# Fitting a nanobody to a bacterial sporulation protein

An exposed leucine stood out on the target, a bacterial sporulation protein: the starting nanobody surrounded its side chain and hydrogen-bonded to its backbone. Every structure and binding outcome described here was computed rather than measured.

Target sequence: MDRRPCITEIYDLLYRLGVTANYTGFFHAACAVSLCAEQPDRLLLVTKWLYPEVAKQYNTNWKAVERNLRTVGCIIWRENRPLLEQLARRSLDRRPCTAQLLAILSAGLLSPLGAAG

Starting nanobody: QVQLVESGGGMVQPGGSLRLSCAASGFTSGILLSSWVRRAPGKGPEWVSSIYVVNGRTLYADSVKGRFTISRDNAKNTLYLQMNSLKPEDTALYYCAKLYLDSDSDDADWGQGTQVTVSS

Residues are numbered sequentially along each chain, not by an antibody scheme. Each trial edited the best variant so far, called the working design.

## Trial 1: V54I

In silico, V54I raised affinity for the target. In the binder's CDR2 loop, Val54 had touched target Arg89 and made a backbone hydrogen bond to it. Isoleucine gave up that bond but reached target Ala88, Ile104 and Ala107 as well, while binder Tyr52 gained target Leu43. The extra carbon probably filled a largely nonpolar patch more completely. The edit was carried forward.

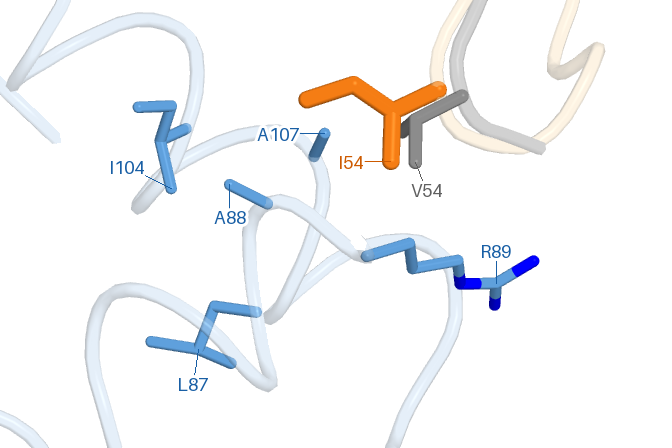
V54I near target Ala88, Arg89, Ile104 and Ala107, with the old side chain gray, the new one orange and target residues blue. Each close-up shows one of several predicted models, with close polar atoms joined by dashes; only those that persist from model to model count as bonds in the text.

## Trial 2: L32W + S105Q

Against the working design, L32W + S105Q was predicted to lose heavily on binding. In CDR1, Leu32 had rested on target Gln100, Ala103 and Ile104; tryptophan lay against Ala88 and Ile104 instead. In CDR3, Gln105 lacked serine's backbone hydrogen bond to target Gln100. Binder Ile54 also lost target Ile104, suggesting crowding by the large ring, though neither edit was tested alone. Both were dropped.

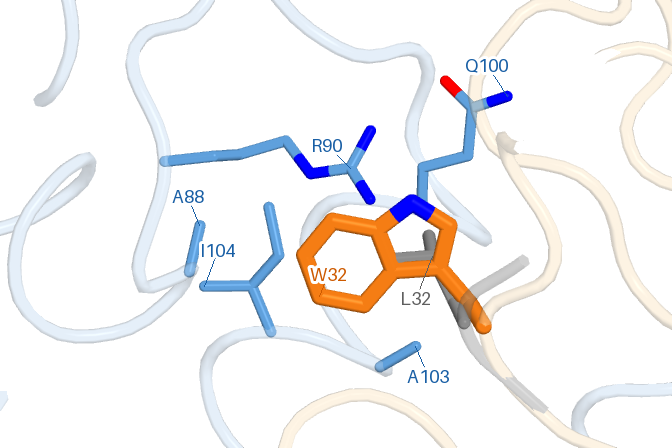
L32W beside target Ala88, Gln100, Ala103 and Ile104.

## Trial 3: L33S

Compared with the working design, L33S was computed to be far worse. Leu33, in CDR1, had nestled against target Pro40 and Leu43, whereas serine made no lasting contact. A short polar side chain probably left these hydrophobic residues poorly covered, and new backbone hydrogen bonds from CDR3 to target Gln100 did not compensate. Leucine stayed.

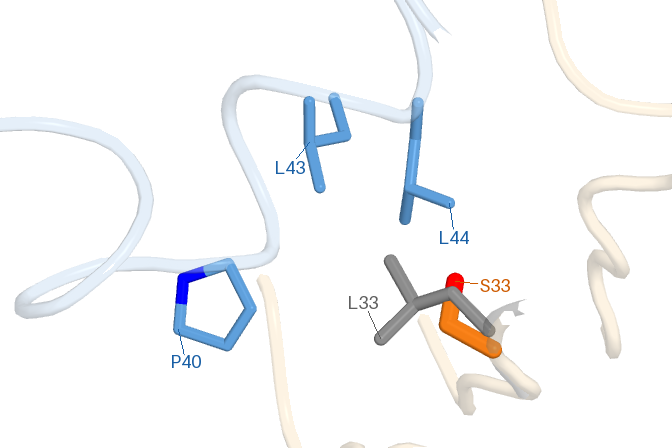
L33S beside target Pro40, Leu43 and Leu44.

## Trial 4: R57V + S105R

For R57V + S105R, the prediction was better binding. In CDR2, valine gave up arginine's contacts with target Met1 but kept Leu110, a natural partner for a compact hydrophobic group. In CDR3, Arg105 only grazed target Cys97 and Gln100, replacing a backbone hydrogen bond to the latter, while binder Asp106 gained a hydrogen bond to target Tyr51. Either edit could have supplied the benefit, and both entered the working design.

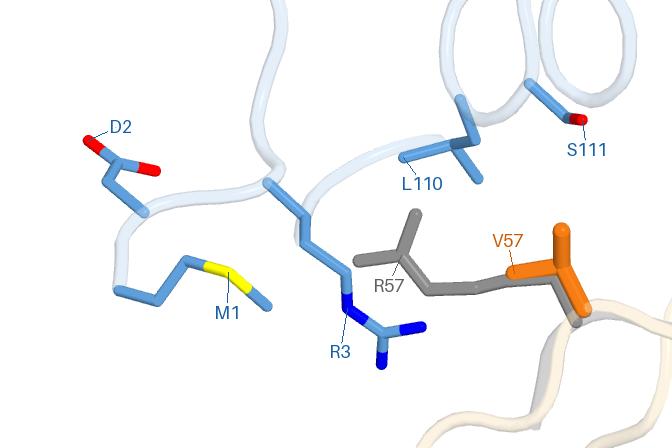
R57V near target Met1, Asp2 and Leu110.

## Trial 5: L33W + S50L

The modelled interaction between the target and the L33W + S50L variant suffered. Binder Trp33 reached target Leu43 and Leu44 but left Pro40, and Leu50 in CDR2 only brushed the proline on which serine had rested. Binder Ser35 lost target Leu44, and binder Trp47 lost target Gln39. Enlarging two side chains over the same patch may have overfilled it. Neither edit was kept.

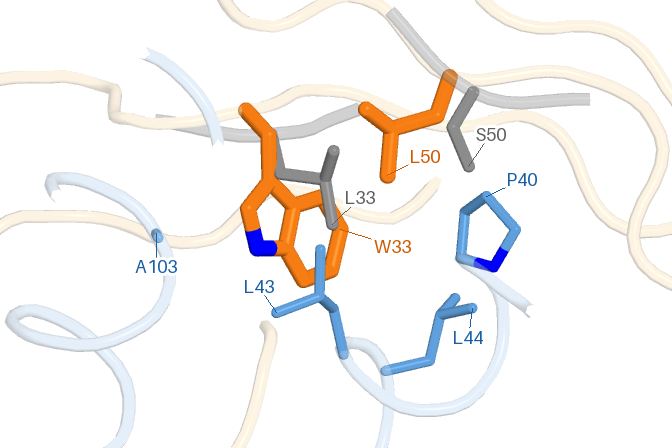
L33W + S50L around target Pro40, Leu43 and Leu44.

## Trial 6: V57W + D106M

With V57W + D106M, the complex was predicted to weaken greatly. Asp106, in CDR3, had hydrogen-bonded to target Tyr51 and the backbone of Thr98 and Ala99. Methionine replaced those bonds with packing against target Val46, Thr47 and Glu66. Binder Trp57 kept target Leu110 and added Ser111. The missing hydrogen bonds offered a plausible explanation, although the tryptophan could also have contributed. The pair was discarded.

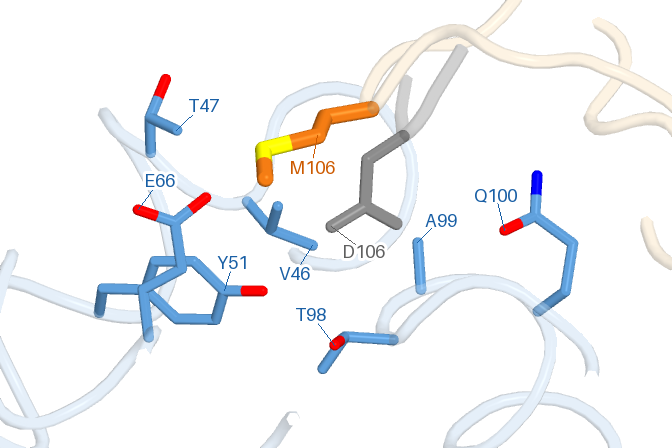
D106M among target Val46, Tyr51, Glu66, Thr98 and Ala99.

## Trial 7: I54F + D106Y

In silico, I54F + D106Y lowered affinity. Binder Phe54 retained target Ala88 and Ala107 but lost Arg89 and Ile104. Binder Tyr106 hydrogen-bonded to target Glu66, replacing a close approach of two negative charges, yet forfeited the bonds to target Tyr51, Thr98 and Ala99. Relieving that repulsion apparently could not offset the combined losses, and the working design stood.

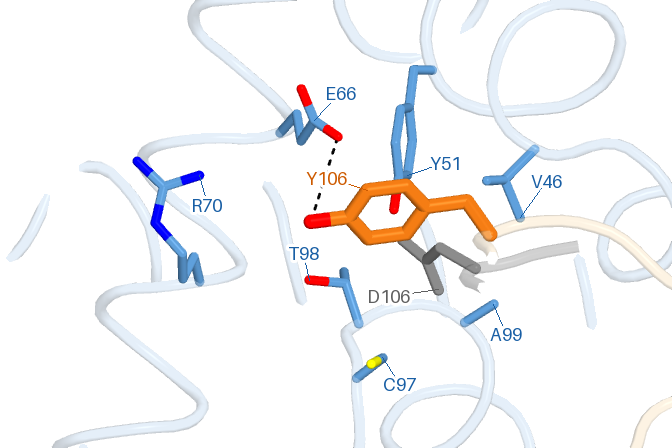
D106Y among target Val46, Tyr51, Glu66 and Thr98.

## Trial 8: L99F + D104E

Against the working design, L99F + D104E was expected to lose by a wide margin. In CDR3, Phe99 kept target Ala99 and Gln100 and added Ala103. Binder Glu104, although still negative, did not preserve aspartate's salt bridge to target Arg94. Contacts from binder Ser35, Leu101 and Asp106 to target Leu44, Pro96 and Tyr51, respectively, also vanished, suggesting a disturbed fit around the loop. Both edits were dropped.

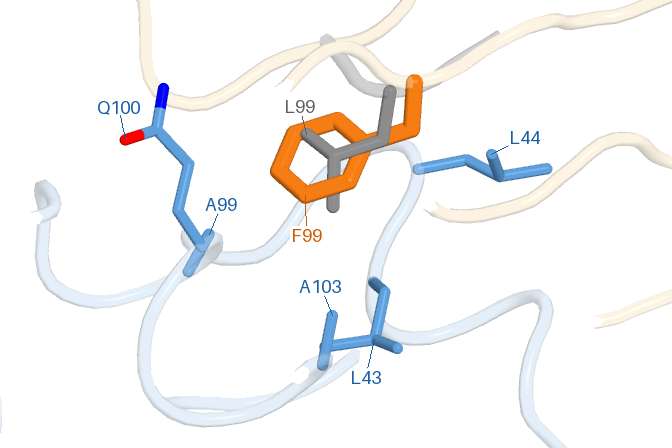
L99F near target Ala99, Gln100 and Ala103.

## Trial 9: L32S + L59F

Compared with the working design, L32S + L59F was computed to be worse. In CDR2, Phe59 spread from target Pro40 onto Ala37, Glu38, Gln39 and Leu110. Binder Ser32, however, lost target Gln100 and only skimmed Ala103, while binder Trp47 came away from target Pro40. A broader footprint at one position evidently did not ensure a better interface overall. Neither edit was retained.

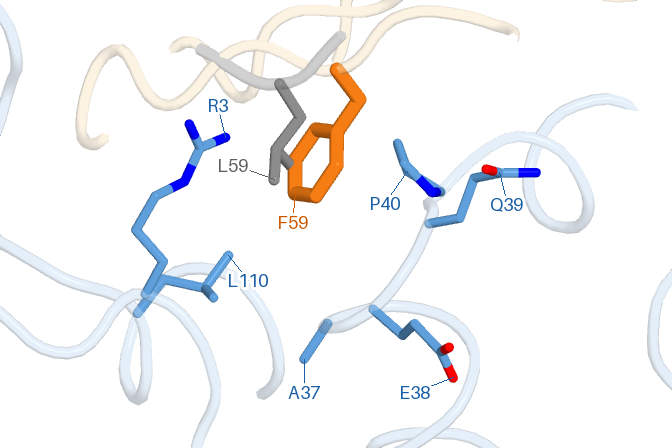
L59F beside target Ala37, Glu38, Gln39, Pro40 and Leu110.

## Trial 10: D104P

For D104P, the prediction was no real difference. Proline removed the CDR3 salt bridge to target Arg94 and made only glancing contact with target Cys97. Salt bridges can contribute little when water solvates the separated charges well. This result suggested that the broken bridge alone did not explain trial 8. The edit was not adopted here.

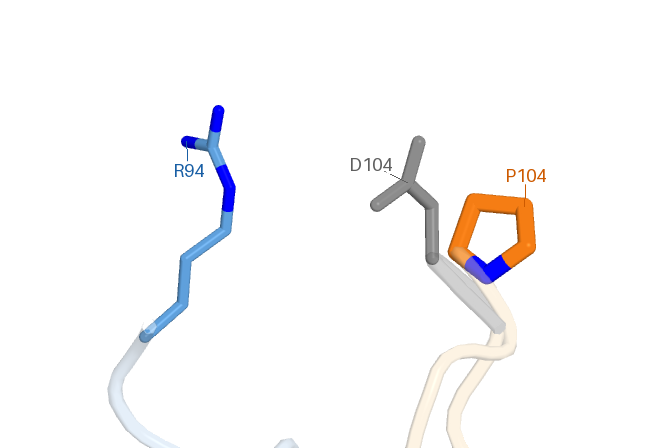
D104P beside target Arg94.

## Trial 11: R105T + D106N

The modelled interaction with the R105T + D106N variant was essentially unaffected. Binder Thr105 made a backbone hydrogen bond to target Gln100. Binder Asn106 lost the bond to target Tyr51 and the repulsion from Glu66, but still bonded to the backbone of Thr98 and Ala99. Alongside the methionine and tyrosine variants, this suggested that a short polar group mattered more than charge. The working design stayed unchanged.

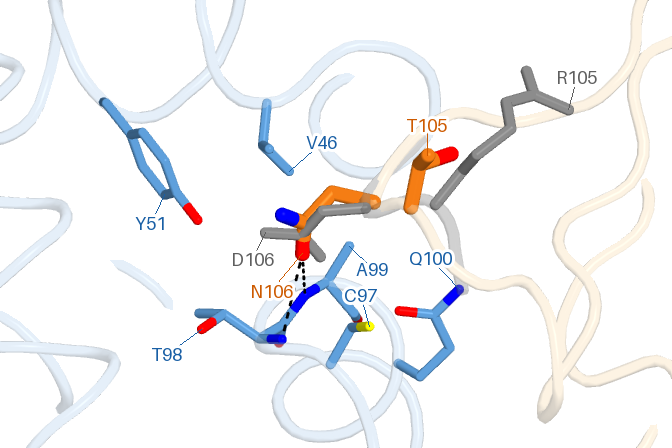
R105T + D106N near target Tyr51, Thr98, Ala99 and Gln100.

## Trial 12: L33V + A97Y

With L33V + A97Y, the predicted complex weakened sharply. The binder's shorter Val33 lost target Pro40 and scarcely reached Leu43. At the base of CDR3, Tyr97 touched target Leu44 as alanine had, while binder Ser35 lost its contact there. Too little reach at one position and too much bulk at the other were both plausible causes. The pair was rejected.

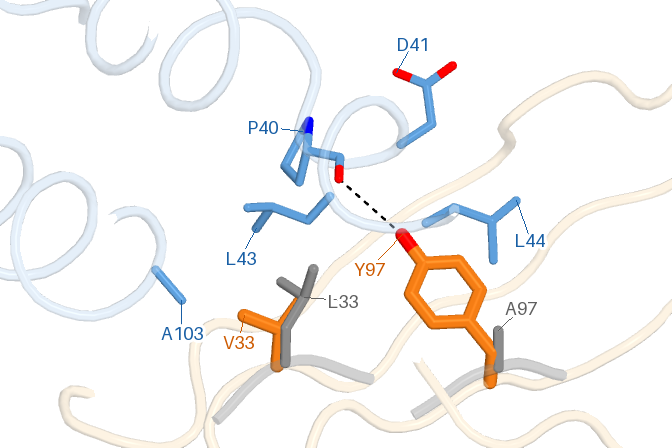
L33V + A97Y around target Pro40, Leu43 and Leu44.

## Trial 13: S35G + L59I

In silico, S35G + L59I reduced affinity. Glycine removed the CDR1 side chain that had met target Leu44, whereas binder Ile59 still lay against target Pro40. Farther away, binder Asp106 lost its hydrogen bonds to the backbone of target Thr98 and Ala99, an effect the local contacts did not explain. Neither edit was carried forward.

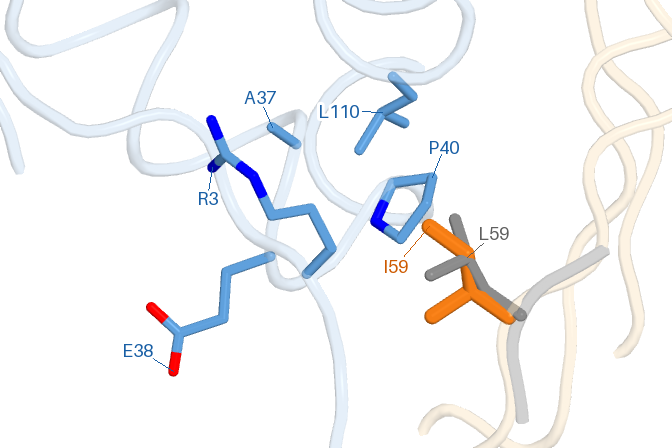
L59I near target Ala37, Pro40 and Leu110.

## Trial 14: L32H + I54F

Against the working design, L32H + I54F was predicted to lose badly. The binder's more polar His32 found no stable partner, and Phe54 traded target Arg89 for Ala103. The nanobody shifted on the target, separating binder Leu33, Ser35 and Pro45 from target Leu43, Leu44 and Trp49, respectively. The penalty thus probably extended well beyond the edited positions. Both edits were discarded.

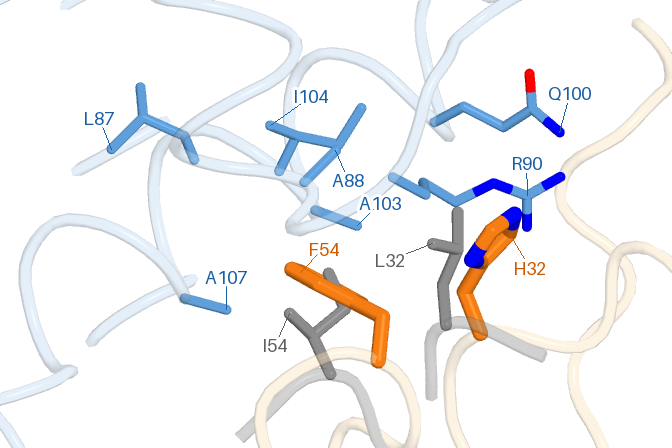
L32H + I54F near target Ala88, Gln100, Ala103, Ile104 and Ala107.

## Trial 15: S103Q

Compared with the working design, S103Q was computed to be about equivalent. Ser103, in CDR3, had made backbone hydrogen bonds to target Arg94 and Gln100, while glutamine merely brushed target Cys97. Like its neighbor in trial 10, this position seemed to contribute little through those polar contacts. Serine was retained.

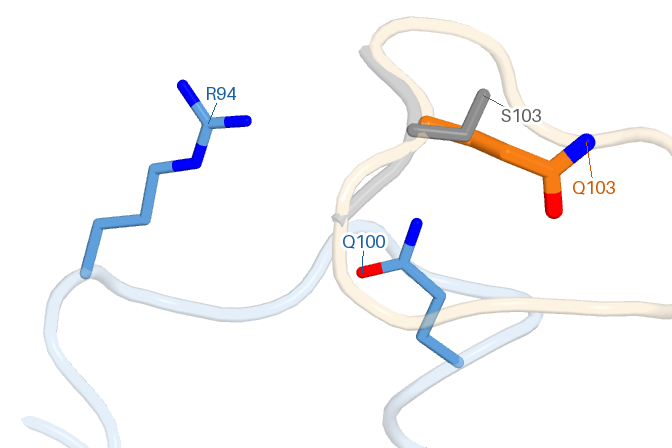
S103Q beside target Arg94 and Gln100.

## Trial 16: Y52F + D104P

The modelled interaction with the Y52F + D104P variant benefited. In CDR2, removing tyrosine's hydroxyl cost a hydrogen bond to the backbone of target Cys36. The ring nevertheless kept target Pro40, Ala103, Ser106, Ala107 and Leu110, and added Leu43. Binder Pro104 again gave up the salt bridge to target Arg94.

Because D104P alone had been neutral, Y52F was the likelier source of the gain. In these mostly nonpolar surroundings, the hydroxyl's bond may not have repaid the cost of removing it from water. Both edits were carried forward.

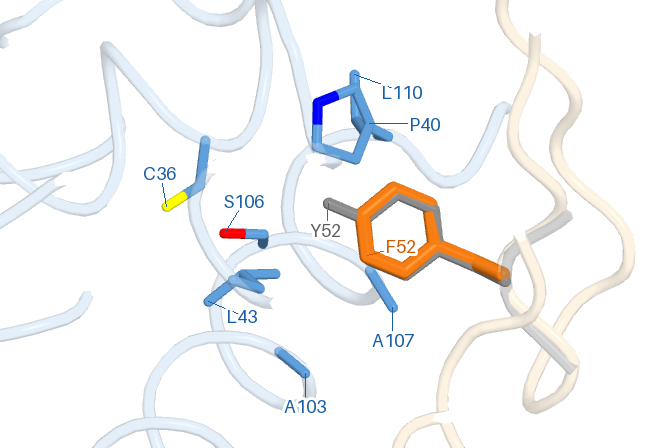
Y52F among target Cys36, Pro40, Leu43, Ala107 and Leu110.

## Trial 17: Y100N

For Y100N, the prediction was no appreciable change. This CDR3 position hydrogen-bonded to target Gln100 through its backbone, which asparagine did too, so the ring appeared dispensable. Nearby, binder Leu101 and Ser103 gained backbone bonds to that glutamine as binder Arg105 lost one. The edit was not kept.

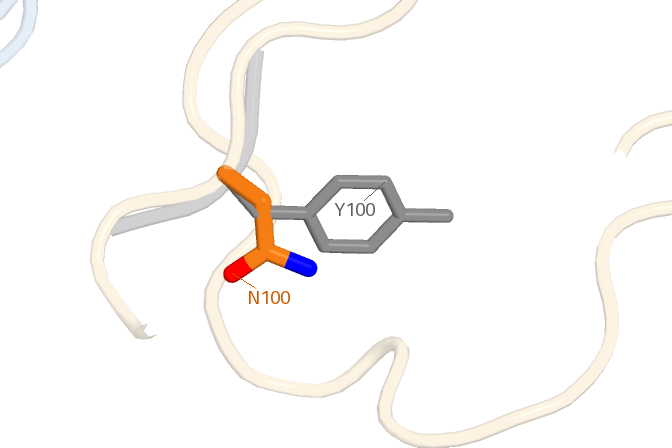
Y100N, with no target residue close enough to be drawn.

## What this target wants from a binder

The best design came from trial 16 and carried Y52F + V54I + R57V + D104P + S105R. It was predicted to bind far better than the start, with a confidently modelled interface.

Final nanobody: QVQLVESGGGMVQPGGSLRLSCAASGFTSGILLSSWVRRAPGKGPEWVSSIFVINGVTLYADSVKGRFTISRDNAKNTLYLQMNSLKPEDTALYYCAKLYLDSPRDDADWGQGTQVTVSS

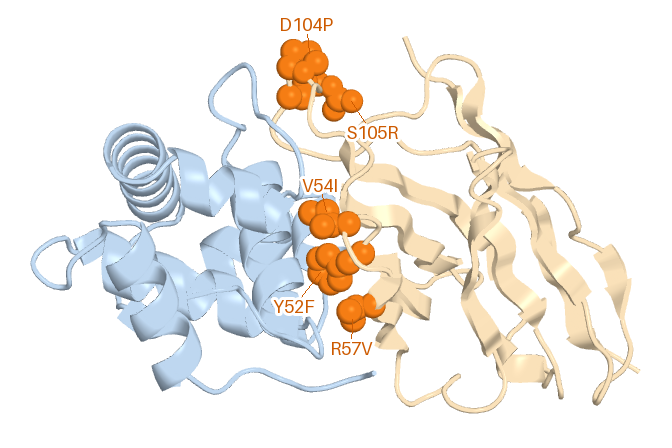
The final complex, with the target pale blue, the binder pale orange and side chains that differ from the start as orange spheres.

The predictions favored closely sized hydrophobic side chains on the binder: Leu33 over target Pro40 and Leu43, Phe52 beside it, and Ile54 against target Ala88, Ile104 and Ala107. Binder Leu32, Val57 and Leu99 fitted the same pattern, although their evidence came only from paired edits. Around target Leu44, the favored designs kept the binder's small Ser35 and Ala97, together with the untested Ala108 and Trp110.

At binder position 106, the predictions favored aspartate or asparagine, able to bond to the backbone of target Thr98 and Ala99. Binder positions 100 and 103 to 105 each tolerated some change, and the salt bridge to target Arg94 appeared optional. The changes to avoid, mostly judged in pairs, were shorter or polar residues at binder positions 32 and 33, glycine at 35, and large aromatic rings at 32, 33, 54, 97, 99 or 106.